Interviewer: What is the target?

Designer: It is a bacterial YdhG-like domain-containing protein, and the binder is a nanobody. All the structures and binding effects we discuss are computed, not measured.

Interviewer: The target sequence is: MSAPKFHSVEDYLATLEPVKASTVKSIIDFTLAEFPGLEAKIAWNVPTIHRKGQYVAGLAAYKRHLTFSPWSIWVMEDFKDRLQGFVVFKNCFQIPVDWELDKDLVRDLVRARLAELE

The starting nanobody is: QVQLVESGGGMVQPGGSLRLSCAASGFTFGYARMHWVRRAPGKGPEWVSTIRYNGTPIYYADSVKGRFTISRDNAKNTLYLQMNSLKPEDTALYYCAKANNEDMIFDNVKFYWGQGTQVTVSS

Co-folded model of the target and the binder:
């Protein structure tokens, strides 16, 4: 059974439990405020932060967790020590649905990804 | 725009040491993975070493392990290569390099290079 197709980040968030929507929105809002020139849209049917079509970060909500991807396996590898407390995959890591936003971690991940695009 | 300026090359006798520097500008150096690459006479490029944004080395060519040390000073936007126990085979033009990965579906890596700094090891 395929997931519904989302046309905006707002539509995606509206389908989530309030705690998940709040957490995803807080990460997006922080990132867009911290990095002028980034925008959020739906890509791959999930919220995706980009700079003029160059993908910077992706967020997804699942039953029991969220995922954050800095859109780079190199960034994931380079941040291994900072990610030790998370469930880590090649291109993303899991965060709790009610994650207390780690602004320094998100900022540094996004800066590292942006350095790959500069 | 990305600029990389290598320095510190020169002529040394076998067994000598040199420290190469690379001044970086035009990008967020402290968050970028950085590389040293060399080109010996009559040979293609050889990857010498790679270092993470945080200063952790992650690659050395077998030919330089135990003799060369890559490092960085993010406050000074500078990459270094300490070269000890130099051999005639280390003679090459040494480049500082930055890679960009713009791939949306595939890895699409572009390399930016400096002008290079010449290292010559001879008696």

Where do they meet?

Designer: On a mostly helical target surface, with W74, E77, D78 and F79 in one stretch and D108 through the terminal E118 in another. Numbering runs sequentially along each chain rather than following an antibody scheme. Each candidate is compared with the reference, the best design so far.

Interviewer: What does Y to H at position 31, in the nanobody's CDR1, do?

Designer: Predicted binding is much weaker. Y31 lies against target D108, R111 and A112 and hydrogen-bonds to D108, whereas the histidine candidate has no reliable placement. The smaller, more polar ring may cover that patch poorly. The start remains the reference.

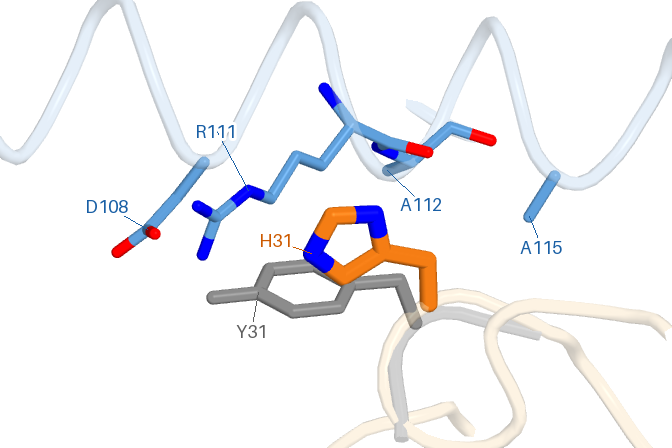
Y to H at position 31, overlaid on the reference pose, with the old side chain gray, the new one orange, and target D108, R111, A112 and A115 blue. Each close-up shows one of several predicted models, with close polar atoms joined by dashes; the discussion ignores those that don't recur across predictions.

Interviewer: And F to L at position 27, also in CDR1?

Designer: Predicted affinity increases, and this becomes the reference. Either side chain only grazes target E118, but binder N100 gains a hydrogen bond to the backbone of target L117. The benefit may be indirect, with leucine letting the loops settle differently.

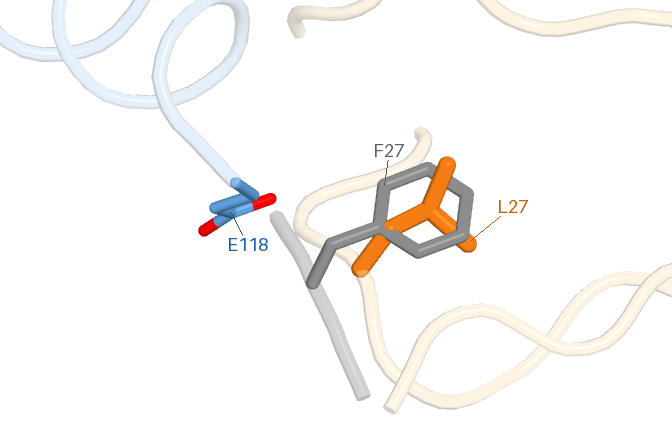
F to L at position 27, with target E118.

Interviewer: What about N to D at position 100, in CDR3?

Designer: That is predicted to be very damaging, so N100 stays. It hydrogen-bonds to the backbone of target L117 and E118, while aspartate leaves the complex uncertain. Aspartate's side chain cannot donate a hydrogen bond, and its charge probably suits the target's acidic end badly.

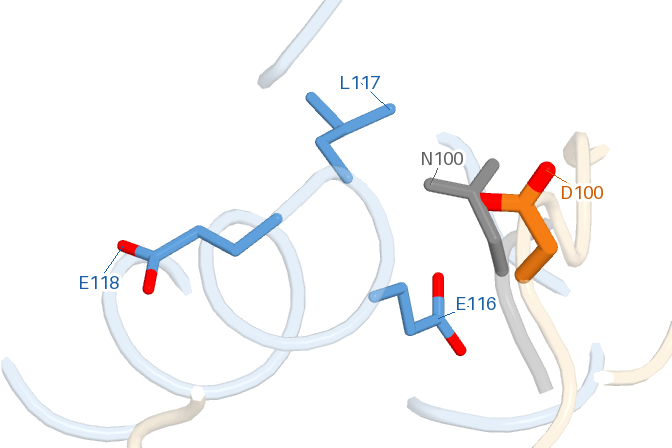
N to D at position 100, with target E116, L117 and E118.

Interviewer: How does Y to E at position 53, in CDR2, fare?

Designer: It is predicted to bind far worse and is dropped. Y53 rests against target D78 and F79, and no dependable pose emerges with glutamate. The likely costs are losing the ring and placing a negative charge beside D78.

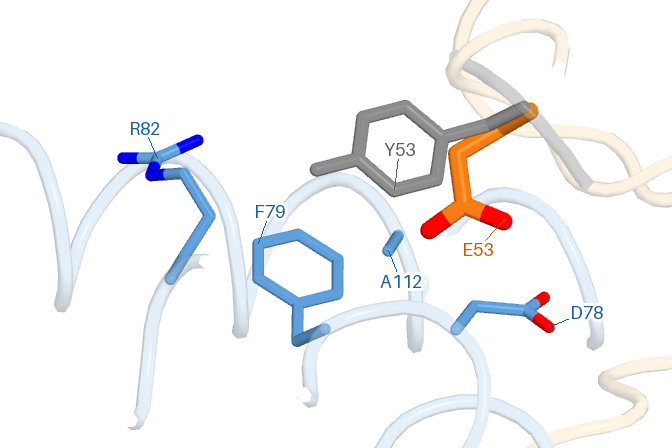
Y to E at position 53, overlaid on the reference pose, with target D78, F79, R82 and A112.

Interviewer: What of Y to H at position 31, now with L27 present?

Designer: Predicted binding is again much weaker. Tyrosine's contacts with target D108, R111 and A112 give way to an unresolved complex, so L27 does not rescue histidine. The reference stands.

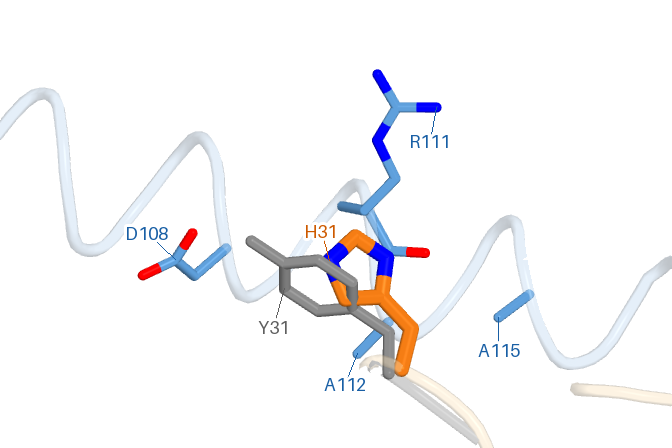
Y to H at position 31, overlaid on the reference pose, with target D108, R111, A112 and A115.

Interviewer: And I to N at position 105, in CDR3?

Designer: This swap is predicted to be advantageous and joins L27 in the reference. Isoleucine has no consistent target contact, and asparagine just brushes target I73. Elsewhere, binder H35 comes against target W74, while binder R52 loses a hydrogen bond to the backbone of target E77. These shifts do not clearly explain the gain.

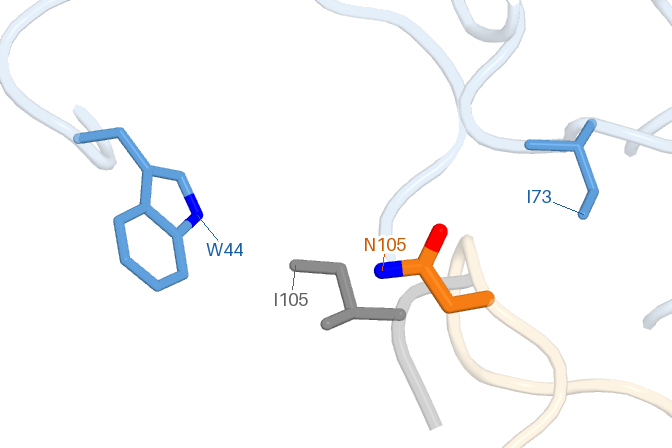
I to N at position 105, with target W44 and I73.

Interviewer: What happens with R to K at position 33, in CDR1?

Designer: Predicted affinity decreases sharply, so R33 stays. Arginine lies against target W74 and forms salt bridges with E77 and D78. Lysine keeps the charge but yields no convincing pose, suggesting that arginine's broad, flat tip is needed to engage the ring and both acids together.

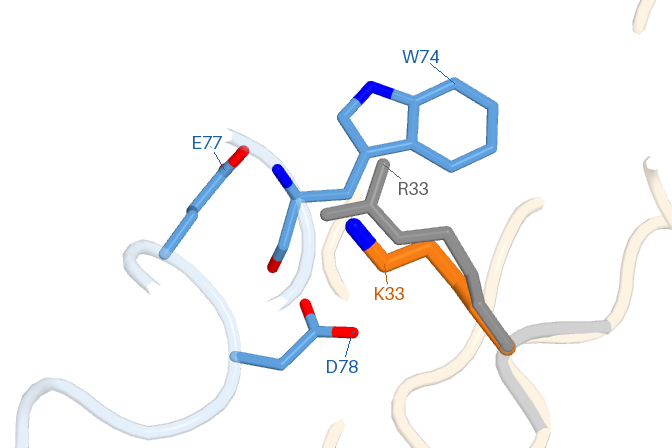
R to K at position 33, overlaid on the reference pose, with target W74, E77 and D78.

Interviewer: What about Y to F at position 53 together with Y to N at position 112, in CDR3?

Designer: The pair is predicted to bind much worse, and neither is kept. In the reference, Y53 contacts target D78 and F79, and Y112 skims target E118. The candidate loses a hydroxyl at one position and a ring at the other, and cannot be placed reliably. Either swap, or both, could be responsible.

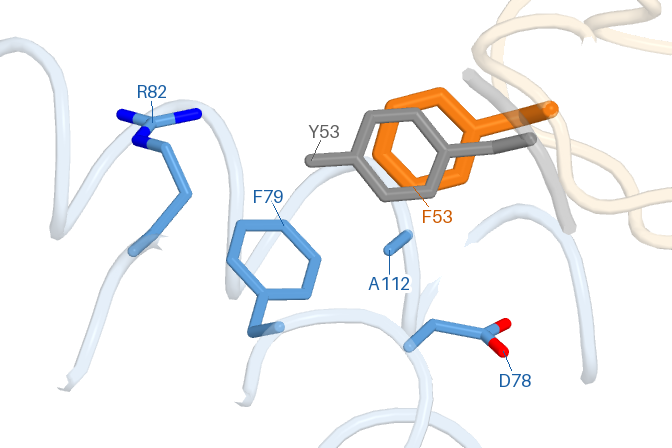
Y to F at position 53, with target D78, F79, R82 and A112.

Interviewer: And N to Y at position 101, in CDR3?

Designer: Predicted binding is far weaker, so N101 remains. Tyrosine preserves this position's backbone hydrogen bonds to target R113 and E116 and adds packing against W74 and E116. Binder Y31, R52 and Y53 also gain polar contacts. However, binder R33 loses its salt bridge to target E77, and binder H35 and A99 come away from W74. The bulky ring may displace contacts that matter more than those it adds.

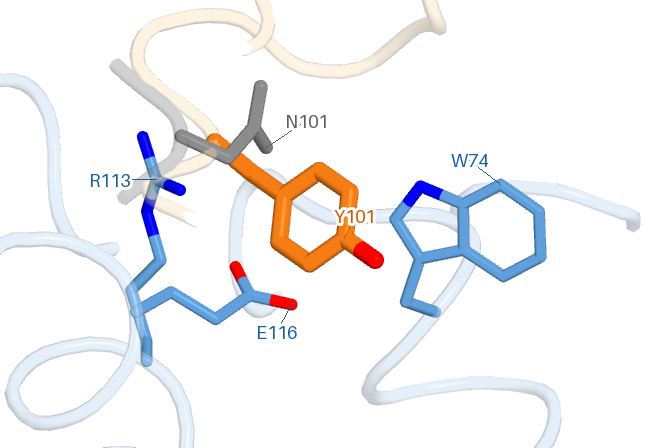
N to Y at position 101, with target W74, R113 and E116.

Interviewer: How about M to L at position 104, in the same loop?

Designer: Predicted affinity decreases, and methionine stays. Both residues touch target W71 and N91. Leucine adds contact with target S72 but loses the backbone-to-backbone hydrogen bond with I73. That loss alone need not explain the result, since leucine's shape may also fit less well.

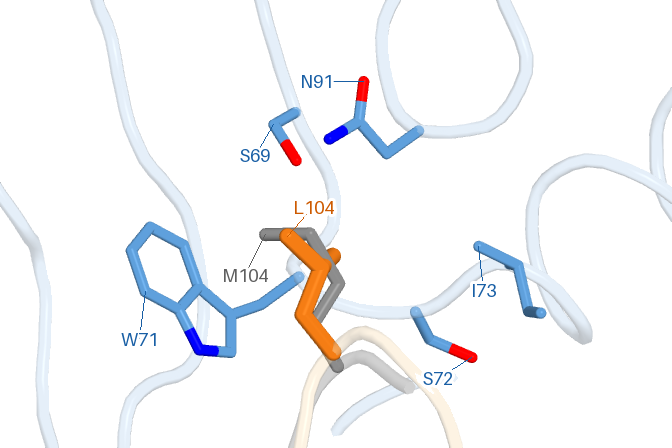
M to L at position 104, with target S69, W71, S72, I73 and N91.

Interviewer: What comes of Y to F at position 31 plus F to N at position 111, in CDR3?

Designer: Together they are predicted to be very damaging, and the reference holds. Y31 has its packing and its hydrogen bond to target D108, while binder F111 only lightly meets target W74. With both changed there is no trustworthy pose, and this candidate cannot separate their effects.

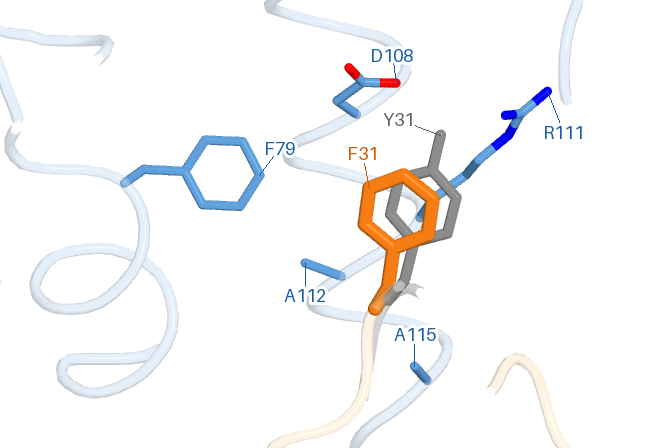
Y to F at position 31, with target F79, D108, R111, A112 and A115.

Interviewer: And H to M at position 35, in CDR1, with F to W at position 106, in CDR3?

Designer: Predicted binding is much weaker, so both are dropped. In the reference, H35 touches target W74, and F106 touches target I73 and W74. The candidate's placement is uncertain. Crowding around W74 is plausible, but neither swap can be singled out.

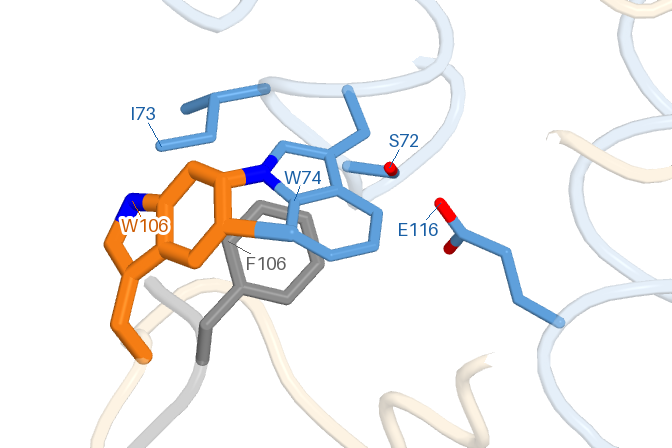
F to W at position 106, with target S72, I73, W74 and E116.

Interviewer: What about Y to F at position 31 with I to L at position 58, in CDR2?

Designer: This candidate is predicted to bind better, and both swaps enter the reference. F31 still covers target D108, R111 and A112, without the hydrogen bond. L58 settles against target E77, which isoleucine only grazed. Binder R52 trades its salt bridge with target D78 for hydrogen bonds to the backbone of E77 and D78, and is no longer near the like-charged K80. Binder Y53 gains a hydrogen bond to target R82.

Neither swap earns the credit alone. Still, phenylalanine is accommodated here, which casts suspicion on N111 in the earlier pairing.

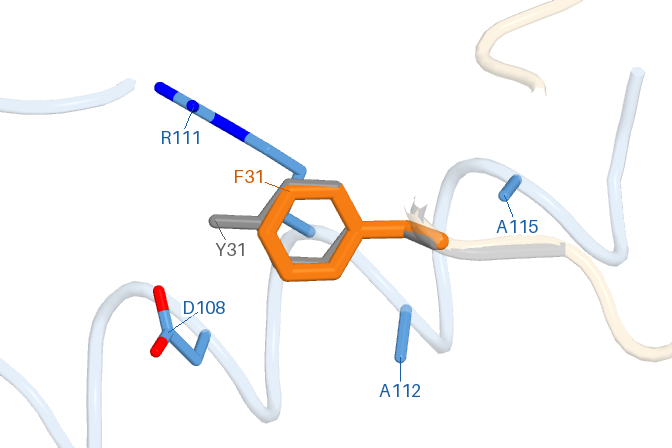
Y to F at position 31, with target D108, R111, A112 and A115.

Interviewer: How does Y to M at position 53 compare?

Designer: Predicted affinity decreases greatly, so tyrosine stays. Methionine reaches target F79 but gives up the packing on D78 and the hydrogen bond to R82. Binder R52 also reverts from its backbone contacts to the D78 salt bridge. A hydrophobic side chain alone seems insufficient here.

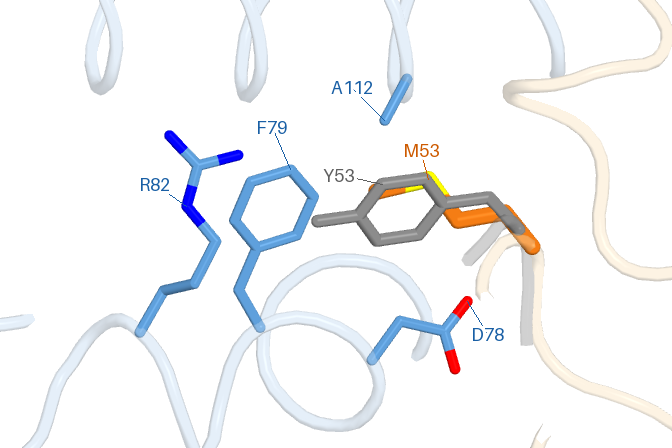
Y to M at position 53, with target D78, F79, R82 and A112.

Interviewer: And A to K at position 99, in CDR3?

Designer: It is predicted to bind far worse and is set aside. Alanine sits against target W74, and lysine gives no credible pose. There is probably too little room for a long, charged side chain.

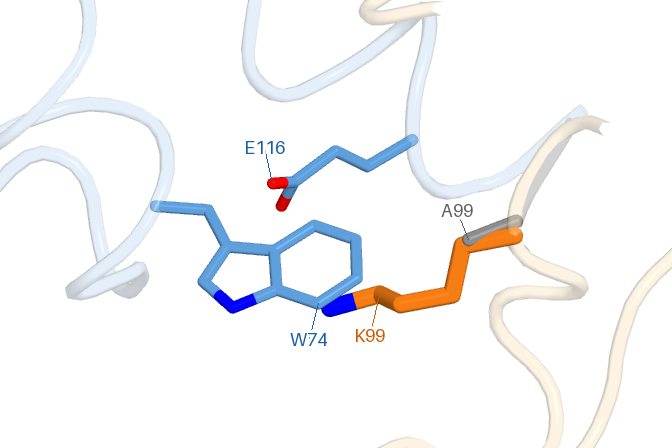
A to K at position 99, overlaid on the reference pose, with target W74 and E116.

Interviewer: What does M to V at position 104 do?

Designer: It is predicted to be tolerated, with binding about unchanged, so the reference keeps methionine. Valine retains contact with target W71 but loses N91 and the backbone hydrogen bond with I73. Leucine loses that bond too, so the contacts do not explain why the two fare differently.

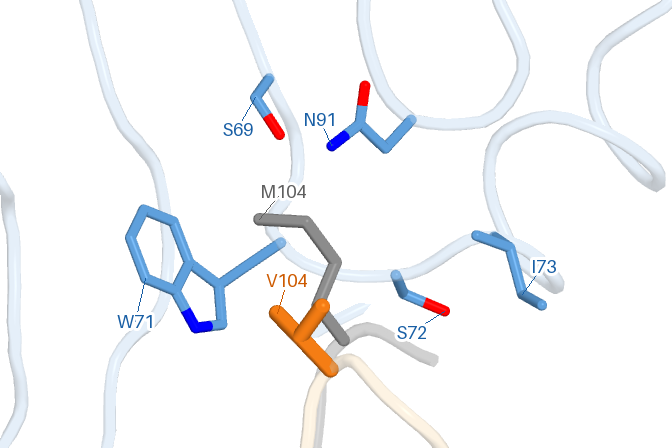
M to V at position 104, with target S69, W71, S72, I73 and N91.

Interviewer: And F to G at position 106?

Designer: Predicted binding is stronger, and the swap is kept. Phenylalanine's packing against target I73 and W74 disappears, and glycine makes no lasting contact. However, binder N101 and V109 now lie against W74, and N101 adds a hydrogen bond to target E116. Less bulk or more flexibility may let CDR3 fit more closely.

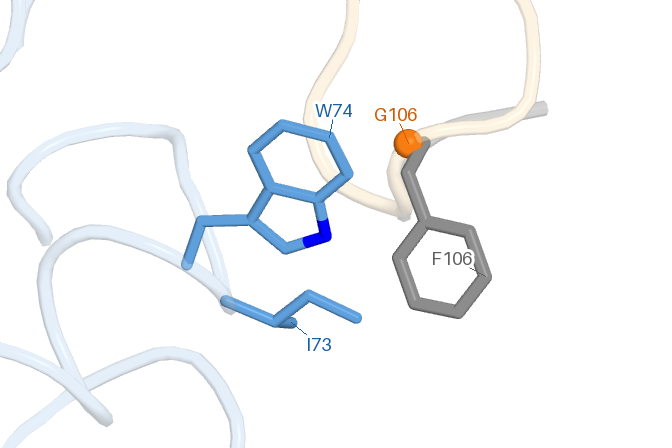
F to G at position 106, with target I73 and W74.

Interviewer: Which design comes out best overall?

Designer: The one combining F to L at position 27, Y to F at position 31, I to L at position 58, I to N at position 105 and F to G at position 106. It is predicted to bind far better than the start, with a confidently modelled interface.

Its sequence is: QVQLVESGGGMVQPGGSLRLSCAASGLTFGFARMHWVRRAPGKGPEWVSTIRYNGTPLYYADSVKGRFTISRDNAKNTLYLQMNSLKPEDTALYYCAKANNEDMNGDNVKFYWGQGTQVTVSS

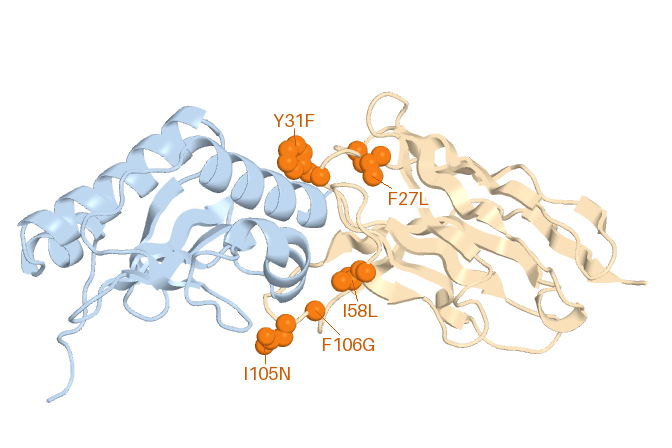
The final complex, with the target pale blue, the binder pale orange and side chains that differ from the start as orange spheres.

Interviewer: So what does this target want from a binder?

Designer: Around target W74, E77 and D78, the predictions favor arginine at binder position 33, a small residue at 99 and asparagine at 101, supported by R52, L58 and V109. They favor tyrosine at 53 against target D78, F79 and R82, and phenylalanine or tyrosine at 31 over target D108, R111 and A112. The target's C-terminal end takes hydrogen bonds from binder T28, K98 and N100. Leucine at 27, asparagine at 105 and glycine at 106 seem to help indirectly, while 104 accepts methionine or valine better than leucine.

The predictions argue against acids at 53 or 100, methionine at 53, histidine at 31, lysine at 33, and bulky replacements at 99 or 101 that could disturb the fit around target W74.